# Designing a minibinder for the S1 motif domain of Spt6

The surface covered by this binder was a hydrophobic patch, bordered by an exposed strand edge and a positively charged loop. It belongs to the S1 motif domain of transcription elongation factor Spt6 from Emericella nidulans. All structures and binding effects described here were calculated, with none measured.

Target sequence: GMVVPISIKSIRDDHIEGKLDCGVDALVGESEMTDRYDIPVRAIYSLHQTVPAKVMFLNRKTFTCNVSLR

Starting binder, 91 residues: SELRPLNFGGGKIIIEDGPQSKEDLLLYIEDEKADFVKEAAKELSEKEIERLREKNIAYLNLIVSIHQAAGVLSKEEAKEVKSRVDYLFNQ

Backbone model:
Amino acid sequence: GMVVPISIKSIRDDHIEGKLDCGVDALVGESEMTDRYDIPVRAIYSLHQTVPAKVMFLNRKTFTCNVSLR
Amino acid sequence: SELRPLNFGGGKIIIEDGPQSKEDLLLYIEDEKADFVKEAAKELSEKEIERLREKNIAYLNLIVSIHQAAGVLSKEEAKEVKSRVDYLFNQ
Repeated sequence: GMVVPISIKSIRDDHIEGKLDCGVDALVGESEMTDRYDIPVRAIYSLHQTVPAKVMFLNRKTFTCNVSLR
Repeated sequence: SELRPLNFGGGKIIIEDGPQSKEDLLLYIEDEKADFVKEAAKELSEKEIERLREKNIAYLNLIVSIHQAAGVLSKEEAKEVKSRVDYLFNQ
């Protein structure tokens, strides 16, 4: 799949928000944040961190893309 | 509306009513411009309209890049289509 860098803008218990270089907002759903069940998401990622993300789904209504960090 | 996958070596990307050719992509862009015009005609401030314009352009540029990466568009075709997006949304 297509992998792009995203900058992490928000870390919540049930999702992560980010932004692609092109300006599209990215959403990481709860199941797509990590393969690790044994540590908190905030221990893995930090605000303003750039991480590789796999593009999964484009949402026309919100102009966003759903991505996976797994 | 129809969800259409684009195939990549390691997976798929799902795009609603997703274009499958350059011709489809150009029509998709025209449809997005028409929707933008309809939304901009509502009771939106100039600031809200500009933000909506910026969101449309970024989203469509990503779609073009995805089609280039999937092999639907050549590098030169992707450049041409991105120029069309800029033209339509900055008229």

Initially, a binder loop ran along target Met56 to Leu58, helix 1 offered acidic side chains to target Arg60, and helix 2 lay across the patch from target Met2 to Phe63. A script made each candidate by swapping binder residues in the parent sequence, meaning the best design so far. Swaps came in threes, so explanations involving any single one are inferences.

## The loop and helix 2 on the hydrophobic patch

The first candidate, I14V, N56D and I66H, was predicted to be very harmful. In the parent sequence, Ile14 had rested on target Phe57, Asn56 on target Phe63, and Ile66 on target Met2 and Leu58. The candidate could not be placed reliably, so its contacts were unknown. A polar histidine may have suited that greasy surface poorly.

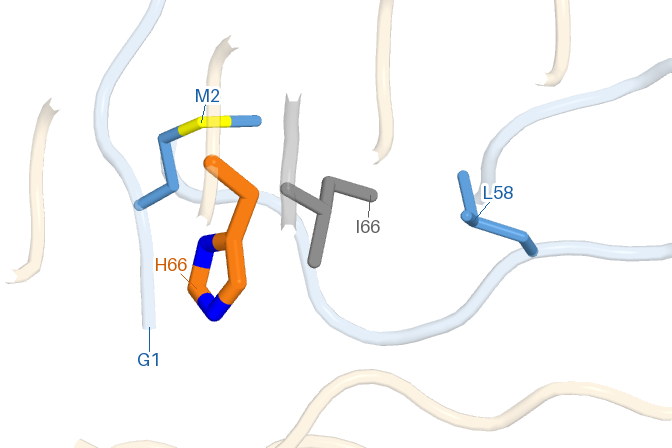
I66H near target Gly1, Met2 and Leu58, with the old side chain gray, the new one orange and target residues blue. Here and below, any dashes link polar atoms that lie close in one sampled model; the text goes by what most predictions agree on, which may be fewer bonds.

F8Q, A58F and Y59L were also predicted to do great harm. Binder Phe8 had covered target Gly1 and Met2, and Ala58 had sat against target Gly23. Tyr59 had spanned target Leu58, Asn59, Arg60 and Phe63, hydrogen bonding to the Arg60 backbone. No trustworthy pose emerged, perhaps because a broad ring was removed while another was forced into a small space.

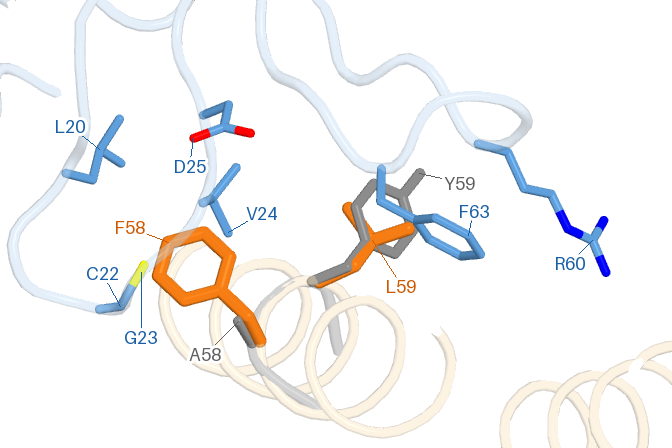
Y59L and A58F laid onto the earlier pose, near target Gly23, Val24, Arg60 and Phe63.

The combination L3A, K12M and D31Q was predicted to be strongly harmful. The original residues had only grazed the target. Met12 formed a backbone hydrogen bond with target Leu58 in a different pose, while Ala3 and Gln31 made no lasting contact. Local contacts did not explain so large a loss.

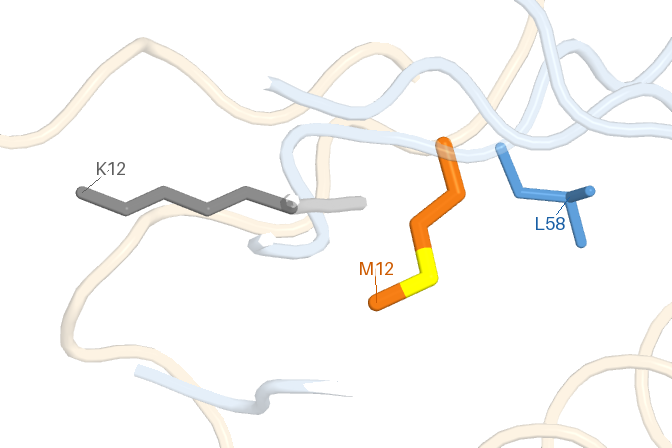
K12M near target Leu58, with the old binder laid onto the new pose.

Severe harm was predicted for I14K, Y28F and D31E. Ile14 had paired its backbone with target Met56 and Leu58, but Lys14 held nothing, and positions 28 and 31 lost their light touch on target Arg60. As the pose shifted, binder Ile13, Ile15 and Asp17 also lost contacts, suggesting that the loop had come away from the strand.

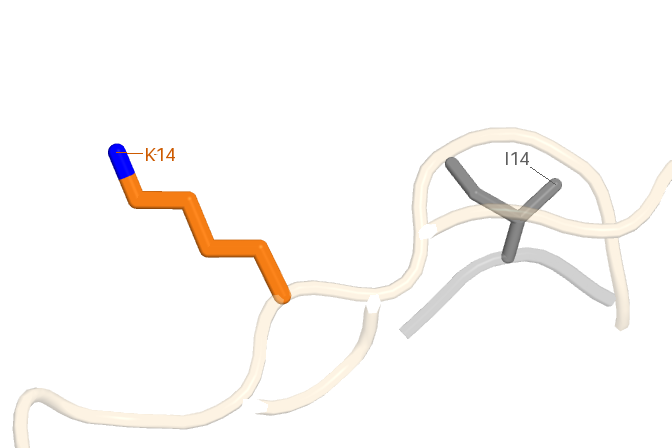
I14K with the old binder laid onto the new pose and no target residue close enough to draw.

## Around target Arg60 and Phe63

L3I, D35S and N56R were predicted to be helpful. Arg56 lay against target Phe63 as asparagine had, and its longer chain may have covered the ring better. Ile3 made no stable contact, and Ser35 gave up the salt bridge to target Arg60. Binder Tyr28 settled against that arginine, while Asp17 lost its bridge to it and Leu52 left target Phe63. The contacts gave no clear cause for the gain, but all three swaps entered the parent sequence.

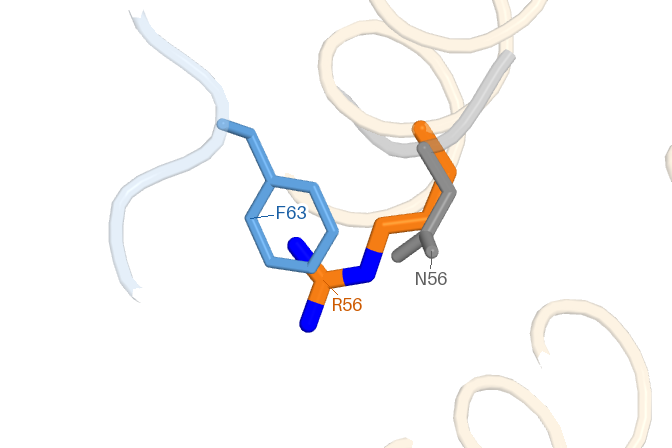
N56R beside target Phe63.

Next came I14V, E32Q and A69K, predicted to be very harmful. Val14 kept the backbone pairing but no longer lay against target Phe57. Neutral Gln32 could not replace the glutamate's salt bridge to target Arg60, and Lys69 lost alanine's faint contact with target Met2. Binder Leu62 also left target Leu58, so both charge pairing and packing suffered.

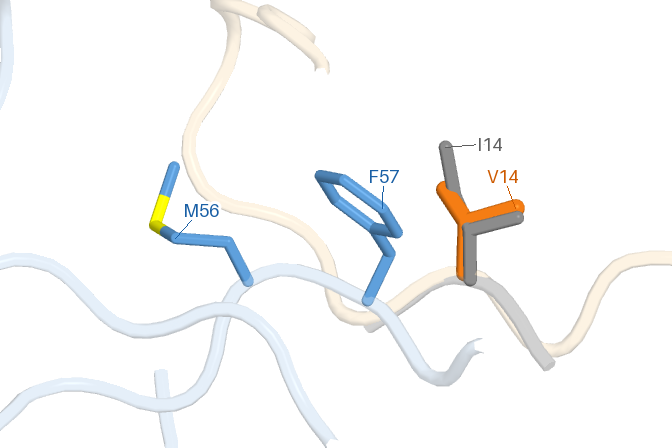
I14V beside target Met56 and Phe57.

For K55L, R56I and A58M, the prediction was again heavy harm. Lys55 had brushed target Thr62 and Phe63, Arg56 had leaned on that phenylalanine, and Ala58 had faced target Gly23. The binding position became uncertain. Methionine, like phenylalanine earlier, may have been too large for position 58.

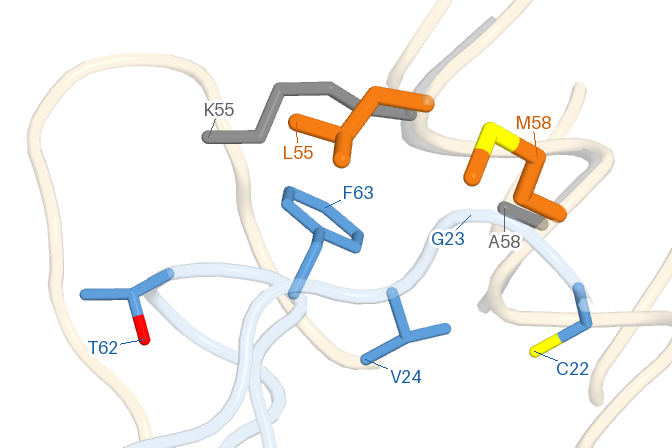
K55L and A58M laid onto the earlier pose, near target Gly23, Val24, Thr62 and Phe63.

D17E, S45D and Y59F were predicted to be harmful. Phe59 kept the tyrosine's packing partners but, lacking a hydroxyl, lost the hydrogen bond to the target Arg60 backbone. Glu17 lost a marginal contact with that arginine, and position 45 remained out of contact. The binder loop also slid, with Ile13 leaving target Met2 and Val55 to pair with target Leu58, so the hydroxyl alone could not be blamed.

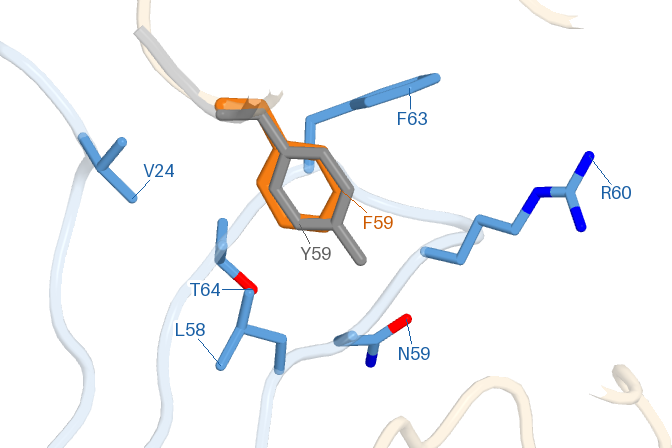
Y59F among target Leu58, Asn59, Arg60 and Phe63.

A candidate carrying E16D, E32A and E46P was predicted to be highly harmful. Position 16 went from a glancing contact to a backbone hydrogen bond with target Leu58, Ala32 traded the target Arg60 salt bridge for contact with target Phe63, and position 46 stayed clear. Binder Lys55 gained a bridge to target Asp25, but Tyr59 left target Leu58 and Asn59, and Leu62 left target Leu20. The new polar contacts apparently could not repay the lost packing.

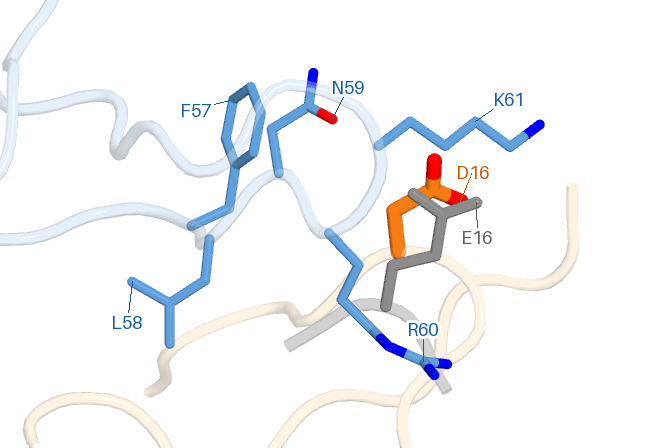
E16D beside the target stretch from Phe57 to Lys61.

## Along the target's strand edge

I15H, E16R and D17N were predicted to be harmful. Ile15 had rested on target Leu58, with both acids lightly touching target Arg60, and none of their replacements held a contact. Removing hydrophobic cover and negative charge here plausibly loosened the loop. In the shifted pose, binder Ser65 and Ala69 took over from Ile13 on target Met2.

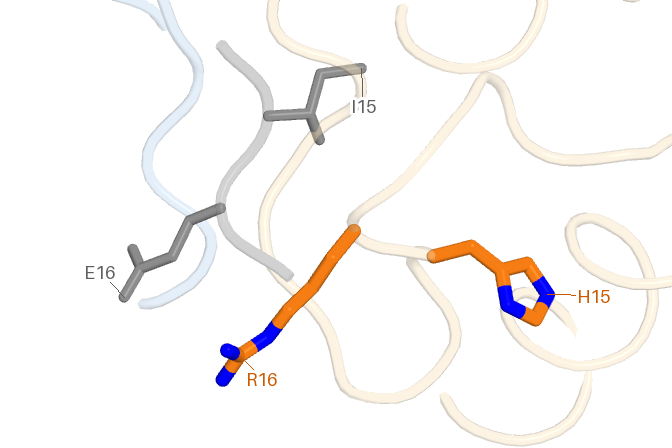
E16R and I15H with the old binder laid onto the new pose and no target residue near enough to draw.

Together, G10F, Y28F and K55I were predicted to cause major harm. Ile55 sat more fully on target Phe63 than lysine had, but Phe28 lost the tyrosine's contact with target Arg60, and Phe10 lost glycine's slight contact with target Gly1. The loop slid much as in the Y59F candidate, possibly because it had relied on glycine's flexibility.

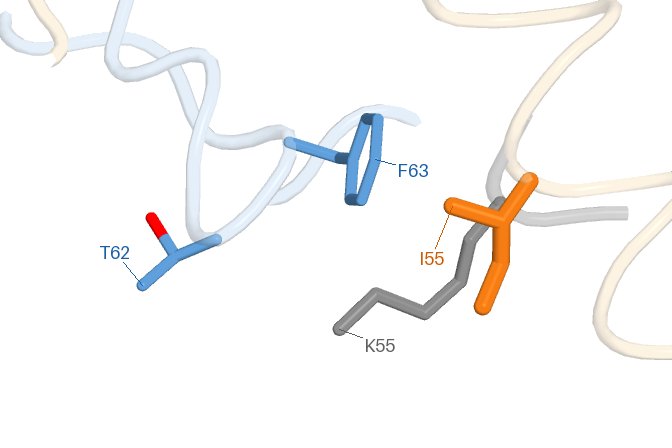
K55I near target Thr62 and Phe63.

G9K, S35D and K47A were predicted to be helpful. Asp35 restored the salt bridge to target Arg60, while positions 9 and 47 touched the target neither before nor after. The pose shifted: binder Ala58 reached target Val24, Arg56 came near the like-charged target Arg60, and Ile14 gave up its backbone pairing. Binder residues 2 to 6 now lined the strand edge. Either the bridge or this rearrangement could have supplied the gain, and the candidate became the parent sequence.

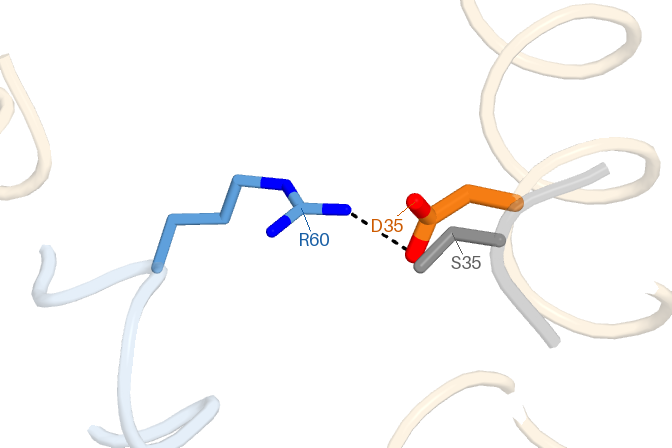
S35D beside target Arg60.

F8D, Y59V and I66L were predicted to be severely harmful. The original side chains had covered target Gly1, Met2, Leu58 to Arg60, and Phe63, and without them no dependable pose was found. Valine was probably too small to replace the tyrosine, though the charge at 8 or altered branching at 66 could have contributed.

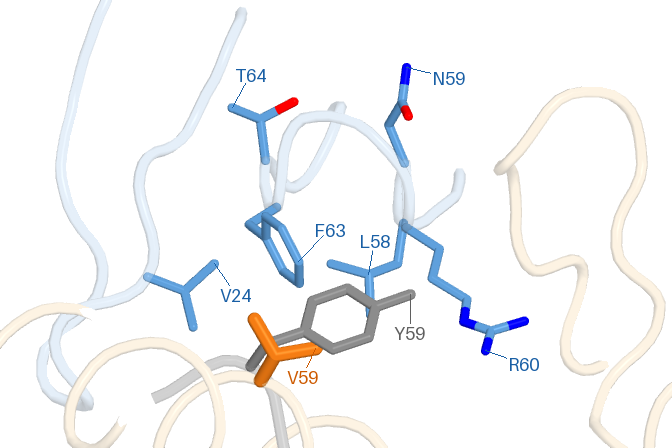
Y59V near target Leu58, Asn59, Arg60 and Phe63.

Harm was predicted for E2R, R4W and E32D. Arg2 kept the backbone pairing with target Arg60 but lost a hydrogen bond to the target Lys61 backbone. Trp4 stayed paired with target Leu58 and added packing on it and on Arg60. However, neither the shorter Asp32 nor binder Asp35 bridged to target Arg60 any longer, which may have outweighed that packing.

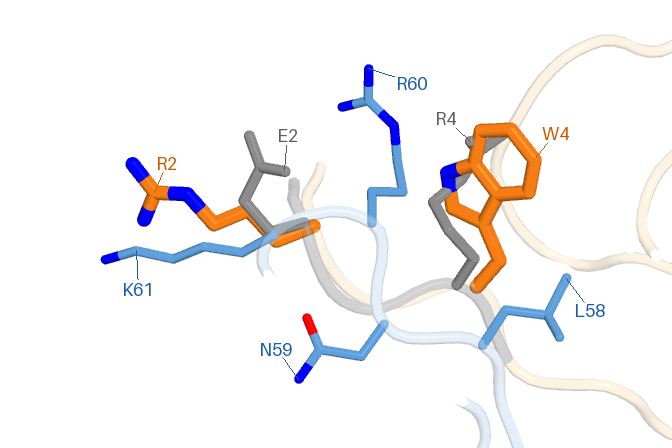
E2R and R4W along target Leu58 to Lys61.

E2L, R4K and P5A were likewise predicted to be harmful. Leu2 and Lys4 lay against target Asn59 and Phe57, losing the earlier backbone bonds to target Arg60 and Leu58. Ala5, which unlike proline has a backbone NH, bonded to target Met56. The strand seemed to have slipped out of register, and binder Ala58 also left target Val24.

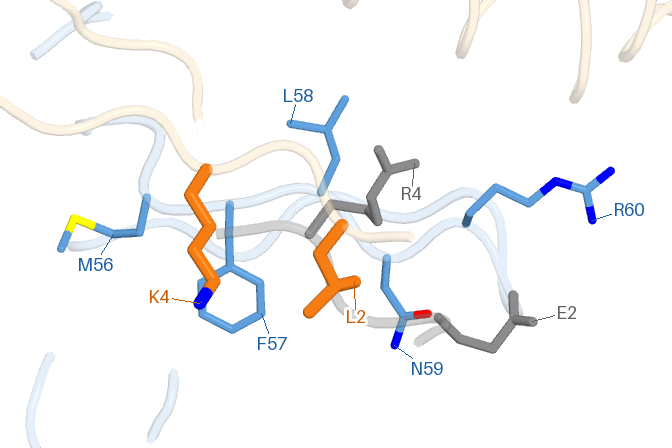
E2L and R4K along target Met56 to Arg60, with the old binder laid onto the new pose.

## The margins of the patch

F8L, E32D and A58G were predicted to be very harmful. Leu8 lost the phenylalanine's contact with target Gly1, and Gly58 only skimmed target Cys22 and Val24 where alanine had fitted against Gly23 and Val24. Asp32 kept its salt bridge to target Arg60 this time, which pointed toward lost packing or a glycine-weakened helix as the likelier cause.

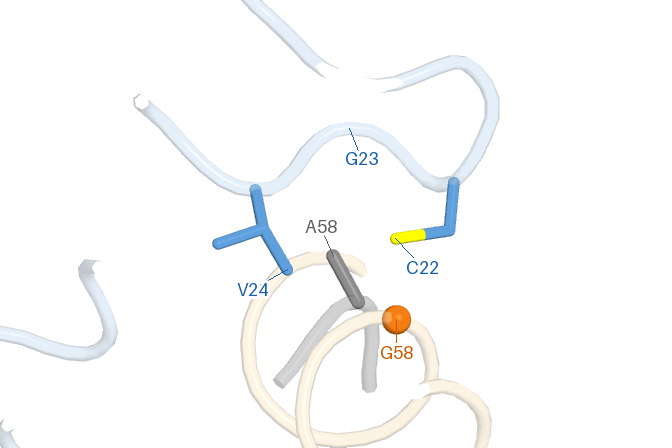
A58G near target Cys22, Gly23 and Val24.

## The whole interface

The best design was the G9K, S35D and K47A candidate, which differed from the start by L3I, G9K, K47A and N56R. It was predicted to be a large improvement, with a confidently modelled interface.

Final binder: SEIRPLNFKGGKIIIEDGPQSKEDLLLYIEDEKADFVKEAAKELSEAEIERLREKRIAYLNLIVSIHQAAGVLSKEEAKEVKSRVDYLFNQ

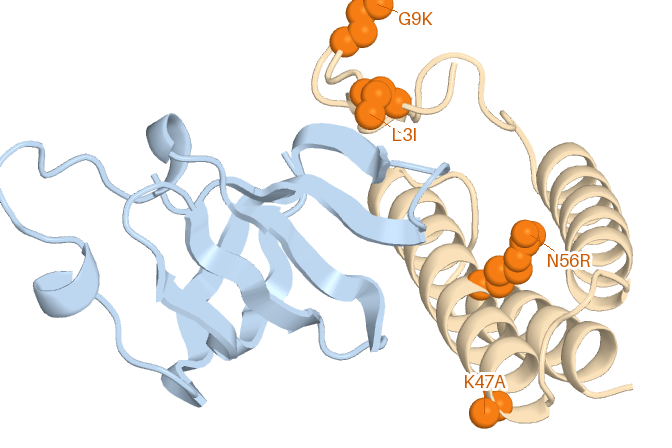
The final complex, with the target pale blue, the binder pale orange and side chains that differ from the start as orange spheres.

The predictions favored hydrophobic cover centered on target Leu58, supplied by binder Leu6, Tyr59, Leu62, Ile63 and Ile66. Binder Phe8, Ile13 and Ala69 extended it toward target Gly1 and Met2. Position 59 appeared to need an aromatic ring, preferably tyrosine, and position 58 a small alanine against target Gly23 and Val24.

They also favored backbone pairing of binder Glu2, Arg4 and Leu6 with target Arg60, Leu58 and Met56, with binder Ile3 on target Phe57. Acidic Glu32 and Asp35 complemented target Arg60, although Asp35 was absent from one improved candidate. The long chains of binder Lys55 and Arg56 lay on target Phe63.

Changes to avoid, each tested only alongside others, included bulk or glycine at 58, aliphatic residues at 59, loss of Phe8 or Ile66, and neutralizing Glu32. New contacts were not predicted to pay off when helix 2 lost its hold on the patch.